Designing a minibinder against a Planctomycetota nucleotidyltransferase family protein

Target, a nucleotidyltransferase family protein from Planctomycetota: MVEFKIVGEELWARMERAVEKVNERLRKTVRILEDAKVPYAVVGGHAVRAWVAQVDEAALRTTQDVDILVRPNDFPAMKDAMIAAGFHHRKTLALDMFVEHPDASARDAVHVVFVGRIERAGDNPNPDIEPLSRSNDFQTVQLETLVFMKLNANRRKDQVHLLDLVSLGLIDQTWTERFPEPLRTRLIDLLNDPDG

Starting binder: SRFRRAVFRELSSFSPEQRAELKAALRRILAARRAGGKGMSRLMRRRYNLTVQYFQLVADSVDDEDDLAQYEDPDDLLALAEEVLDEM

All structures and binding effects here are computed predictions, not measurements.

Q: Does the binder mutation Ala69→Arg tend to improve or spoil predicted binding?

A: It tends to improve it, and this design becomes the running best. Ala69, in helix 4, has no lasting target contact. Arginine reaches target Arg156 and hydrogen-bonds to the Gly196 backbone, which may outweigh bringing like charges together.

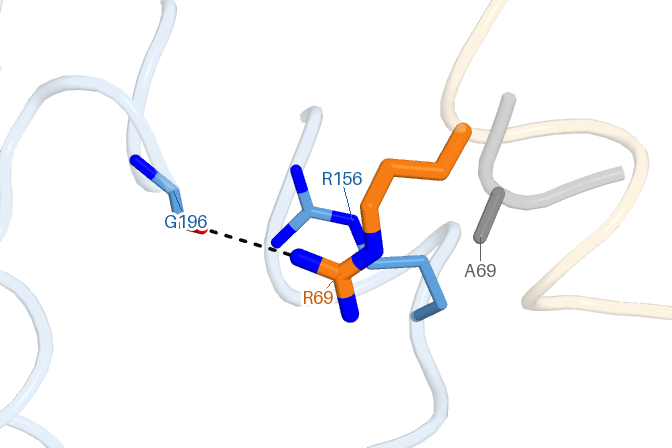
Ala69→Arg, with the old side chain gray, the new one orange, and target Arg156 and Gly196 blue. Throughout, dashed lines are the polar contacts of just the one model drawn; a bond that most other predictions lack is treated as absent in the text.

Q: Would Gln18→Met be a gain or a loss for predicted binding?

A: Neither one, so Gln18 stays. In helix 2, methionine keeps glutamine's contact with target Leu11 and adds Arg14, but binder Leu22 leaves target Trp12, perhaps an even trade.

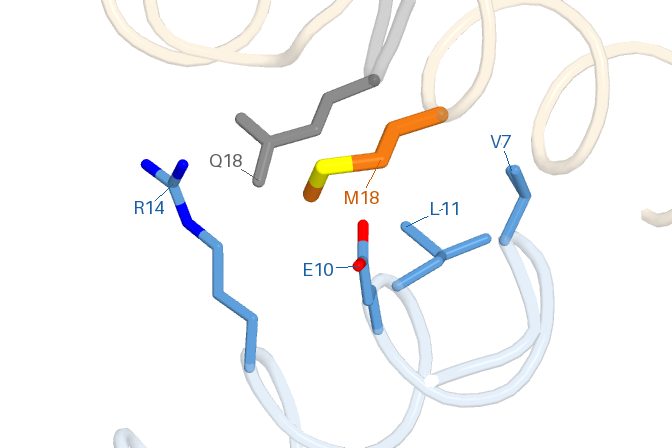
Gln18→Met beside target Leu11 and Arg14.

Q: Can you tell me whether Gln18→Asn + Tyr54→Phe improves or worsens binding?

A: Neither; the prediction looks neutral, and the pair is dropped. Asparagine still touches target Leu11, and the helix 3 ring still rests on target Met15 and Ala18, suggesting that its hydroxyl matters little here.

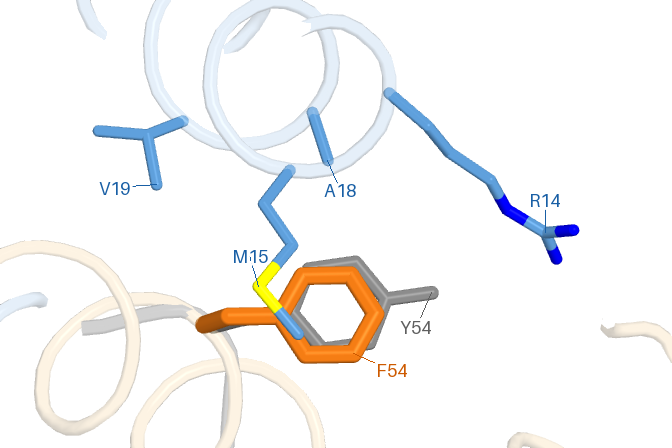
Tyr54→Phe beside target Met15 and Ala18.

Q: Could Phe14→Tyr + Asp60→Leu boost affinity for the target?

A: Yes, a boost is predicted, and both are carried forward. In the binder's loop, Tyr14 trades contact with target Met15 for a hydrogen bond to Arg14. In helix 3, Leu60 gives up aspartate's bonds to target Lys157 and the Gln64 backbone, instead touching Thr63 and bonding through its own backbone to Arg107. Removing a negative charge beside target Asp65 may help, though this pair alone cannot apportion credit.

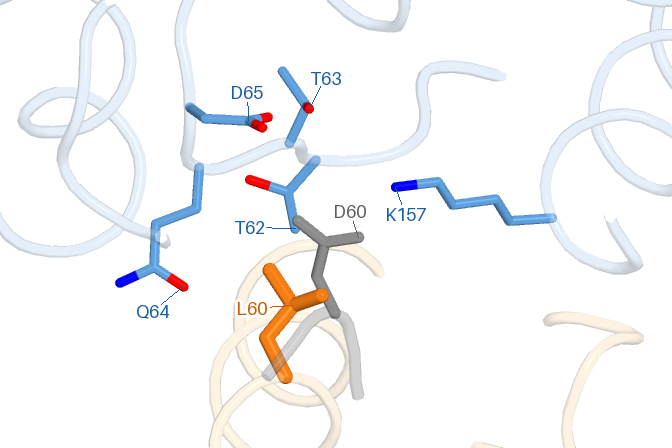
Asp60→Leu beside target Thr63, Gln64, Asp65 and Lys157.

Q: Does Leu50→Ile + Leu60→Asn bring stronger binding than the running best?

A: No, predicted binding weakens, and both leucines stay. In helix 3, Ile50 holds target Met15 and Glu16 but loses Val19, while Asn60 exchanges contact with target Thr63 for a hydrogen bond to Gln64. Lost nonpolar contact at either site could be responsible.

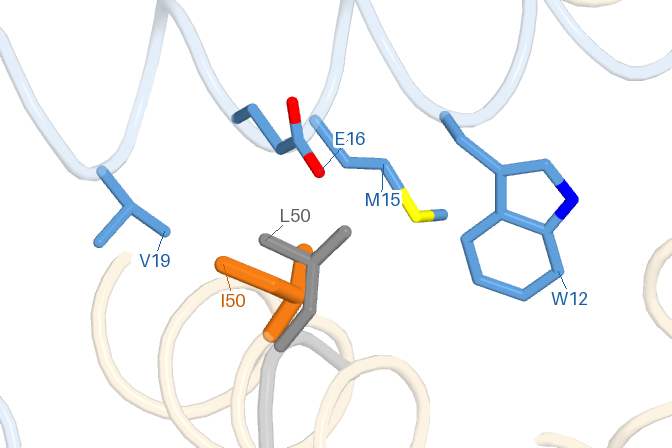
Leu50→Ile beside target Met15, Glu16 and Val19.

Q: Does Glu21→Leu + Gln56→Trp tend to improve or spoil binding?

A: It spoils predicted binding badly and is discarded. Glu21, in helix 2, lies against target Gly8 and Leu11 and hydrogen-bonds to Trp12; leucine meets only Val7. Trp56, in helix 3, reaches target Val160 but loses Arg61 and glutamine's bond to the Thr62 backbone. The new hydrophobic contacts apparently cannot replace what is lost.

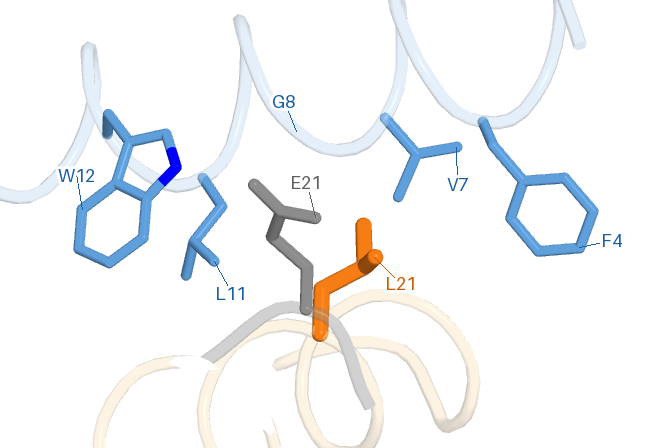
Glu21→Leu beside target Val7, Gly8, Leu11 and Trp12.

Q: Would Gln53→Asn + Glu72→Thr be a gain or a loss?

A: A large predicted loss, so neither is kept. Gln53, in helix 3, touches target Val19, Leu60 and Thr62 and hydrogen-bonds to Arg49; asparagine retains only Val19. In helix 4, Thr72 loses glutamate's salt bridge to target Arg156 and only grazes Arg61 and Val160. Both replacements seem too short.

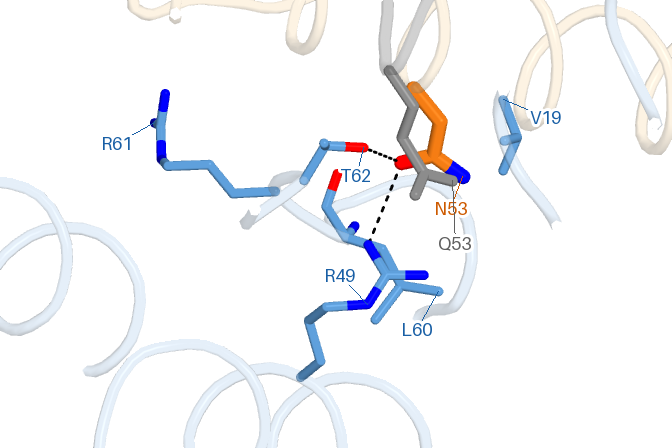
Gln53→Asn beside target Val19, Arg49, Leu60 and Thr62.

Q: On the present running best, does Gln18→Met improve or worsen binding?

A: It worsens predicted binding, so Gln18 stays. Methionine keeps target Leu11 and adds Glu10, while binder Tyr14 loses its hydrogen bond to target Arg14 and binder Arg45 its salt bridge to target Asp56. These losses may explain why a previously neutral mutation now carries a cost.

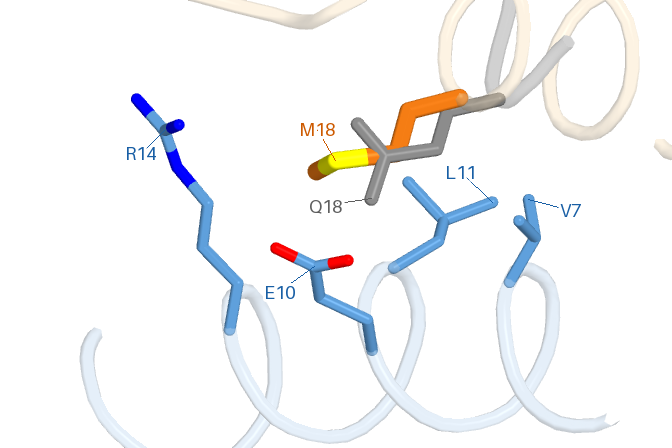
Gln18→Met beside target Glu10, Leu11 and Arg14.

Q: Could Glu17→Asp + Leu22→Phe boost affinity?

A: No, modelled affinity falls, and this helix 2 pair is set aside. The shorter Asp17 nearly loses target Val7. Phe22 meets target Leu11, Trp12 and Met15 as leucine does, but its bulk may disturb its neighbours, since binder Glu21 comes off target Leu11.

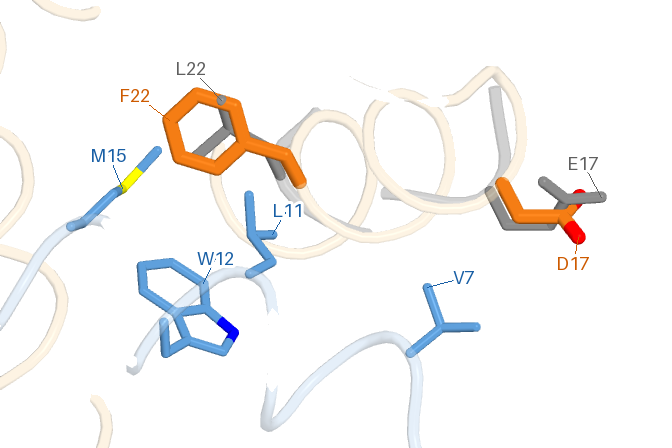
Glu17→Asp + Leu22→Phe beside target Val7, Leu11, Trp12 and Met15.

Q: Does Leu60→Asp bring stronger binding than the running best?

A: No, predicted binding weakens, and Leu60 stays. Aspartate loses target Thr63 and regains the Lys157 salt bridge and Gln64 backbone bond, but again sits near Asp65. This reversal isolates leucine's advantage, suggesting that repulsion or the cost of shedding water outweighs those polar bonds.

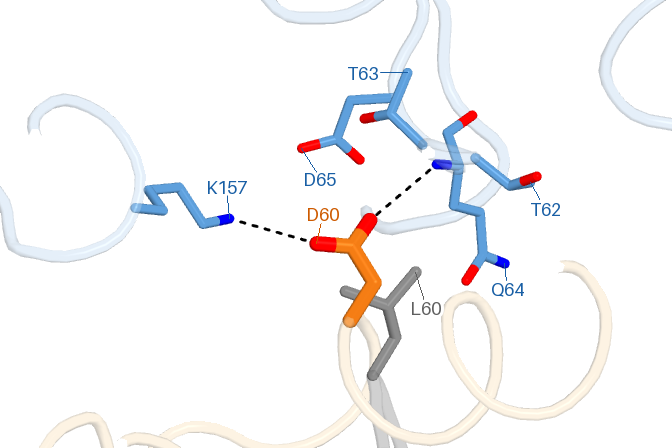
Leu60→Asp beside target Thr63, Gln64, Asp65 and Lys157.

Q: Does Leu57→Met + Leu60→Phe tend to improve or spoil binding?

A: It tends to spoil it in the prediction, so neither is adopted. Leu57, in helix 3, nestles against target Val19, Val22 and Thr62, whereas methionine shifts to Ala18 and Gln64. Phe60 leaves target Thr63 and Arg107 and only brushes Thr62. Shape seems to matter beyond hydrophobicity.

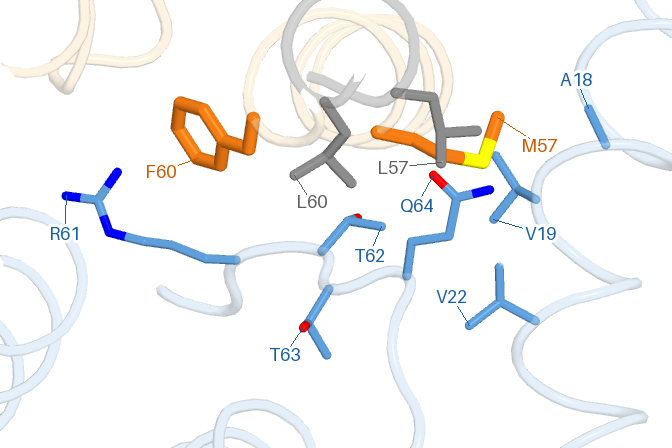
Leu57→Met + Leu60→Phe beside target Ala18, Val19, Val22, Thr62 and Gln64.

Q: Would Tyr14→Phe + Ser61→Gly be a gain or a loss?

A: A predicted gain, giving a new running best. Phe14 surrenders the hydrogen bond to target Arg14 and recovers Met15, a good partner for a nonpolar ring. Ser61, in helix 3, scarcely reaches target Arg107, and glycine has no lasting contact. The recovered packing may help, but neither mutation is tested alone.

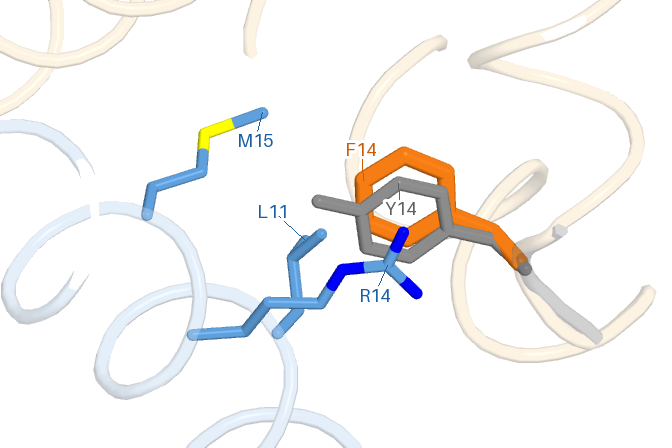
Tyr14→Phe beside target Leu11, Arg14 and Met15.

Q: Can you tell me whether Arg69→Leu + Glu72→Arg improves or worsens binding?

A: It greatly worsens predicted binding and is rejected. Leu69 still touches target Arg156. Arg72 gains bonds to target Leu163, Asp164, Ser167 and Pro194, but forfeits the Arg156 salt bridge and brings positive charge near Arg61. As the Thr72 design also suggests, this basic patch may prefer an acid.

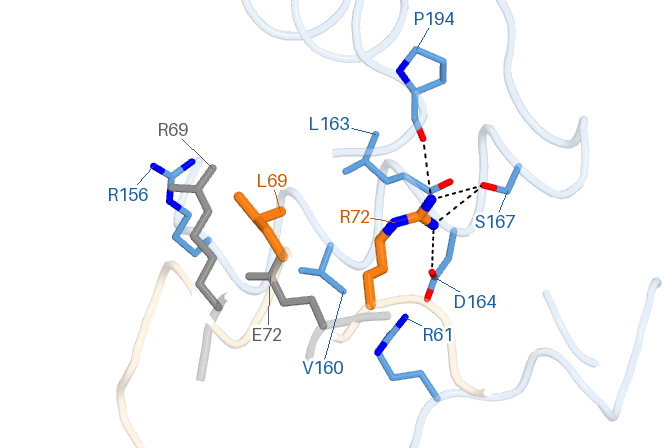
Arg69→Leu + Glu72→Arg beside target Arg61, Arg156 and Asp164.

Q: Could Ser13→Asp + Phe14→Leu boost affinity?

A: No, it is expected to reduce it, and the running best stands. Ser13, in helix 1, hydrogen-bonds to target Arg14 through both backbone and side chain; aspartate hardly touches it despite its opposite charge. Leu14 keeps target Leu11 and Arg14 but misses Met15. Either loss could matter.

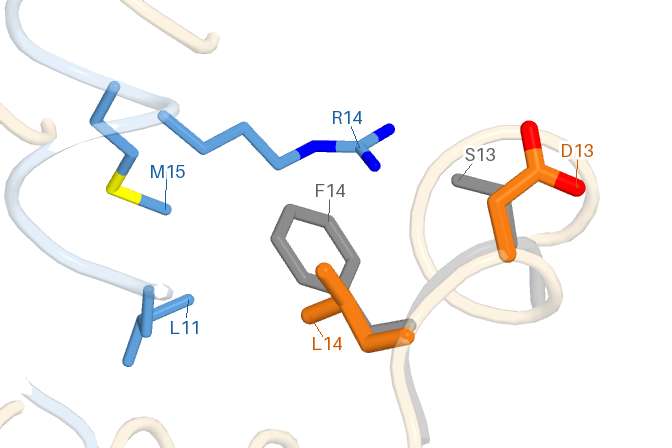
Ser13→Asp + Phe14→Leu beside target Leu11, Arg14 and Met15.

Q: Does Arg46→Lys + Leu57→Gln bring stronger binding than the running best?

A: No, predicted binding weakens sharply, and both are dropped. Lys46, in helix 3, preserves the salt bridge to target Glu16. Gln57 hydrogen-bonds to target Thr62 and the Ala18 backbone but abandons Val19 and Val22. A polar amide in this hydrophobic site is the likelier cause.

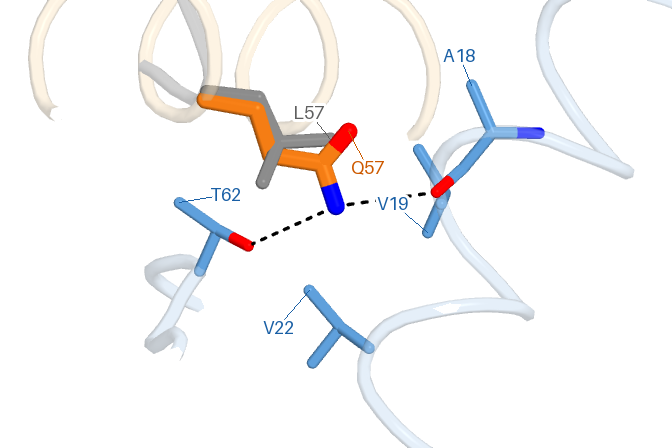
Leu57→Gln beside target Ala18, Val19, Val22 and Thr62.

Q: Does Arg45→Gln tend to improve or spoil binding?

A: It spoils computed binding severely, so Arg45 stays. From helix 3, arginine forms a salt bridge with target Asp56 and leans on Ala58; neutral glutamine only skims Ala58. Binder Asn49 also loses its bonds to the backbone of target Ala58 and Leu60, so arginine may anchor a wider network.

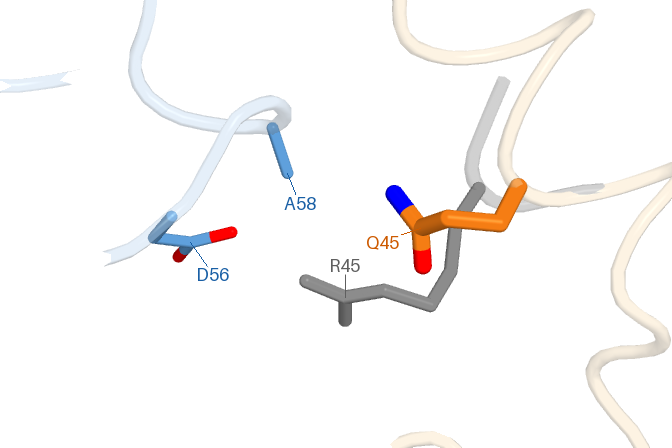
Arg45→Gln beside target Asp56 and Ala58.

Q: Would Gln18→Asn + Arg47→Tyr be a gain or a loss?

A: A large predicted loss, and neither is retained. Asn18 still meets target Leu11, while Tyr47, in helix 3, keeps target Trp12 and adds Ile6. Asn18 appears in an earlier neutral design, which casts suspicion on tyrosine, but the contacts do not explain so large a drop.

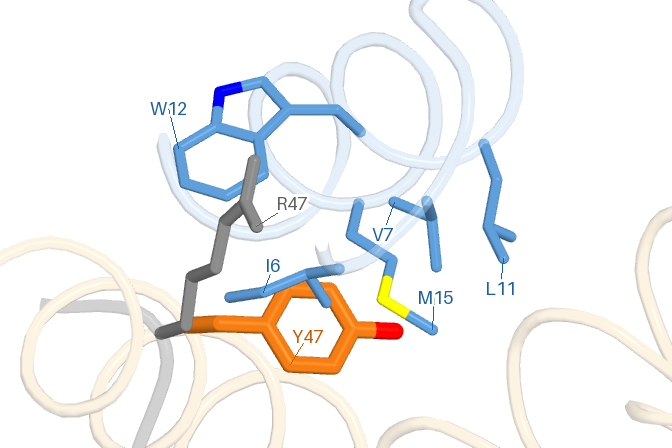
Arg47→Tyr beside target Ile6 and Trp12.

Q: Does Glu10→Lys + Leu22→Phe improve or worsen binding?

A: It makes predicted binding far worse and is discarded. Reversing the charge in helix 1 removes Glu10's salt bridge to target Arg14. Phe22 keeps target Trp12 and Met15 and gains Leu11, which binder Glu21 again loses. Both mutations may contribute.

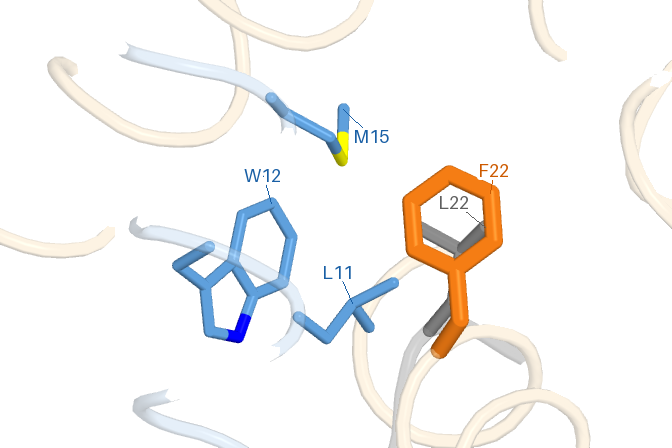
Leu22→Phe beside target Leu11, Trp12 and Met15.

The best design overall carries Asp60→Leu + Ser61→Gly + Ala69→Arg and is predicted to bind far better than the start, with a confidently modelled interface: SRFRRAVFRELSSFSPEQRAELKAALRRILAARRAGGKGMSRLMRRRYNLTVQYFQLVALGVDDEDDLRQYEDPDDLLALAEEVLDEM

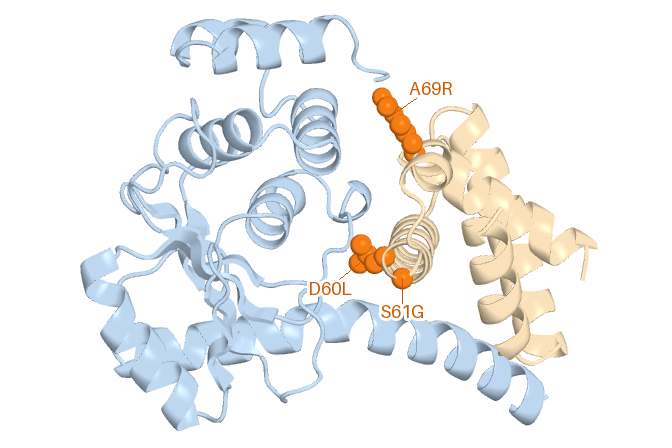
The final complex, with the target pale blue, the binder pale orange and side chains that differ from the start as orange spheres.

The predictions favor a closely fitted nonpolar face against the target helix bearing Leu11, Trp12, Met15, Ala18, Val19 and Val22. The binder supplies it with Phe14, an aromatic ring at position 54, and leucines at 22, 50 and 57. Single mutations support Arg45 opposite target Asp56, leucine over aspartate at binder position 60, and arginine over alanine at 69.

On the less direct evidence of paired mutations, they also favor binder Glu10 and Glu72 facing target Arg14 and Arg156, and hydrogen bonds from binder Ser13, Glu21, Gln53 and Gln56. Binder Gln18 and Arg47 are best left alone. The predictions disfavor reversing those acidic charges, shortening the polar side chains that reach the target, and replacing the interface leucines with bulkier or polar residues, even when new contacts appear.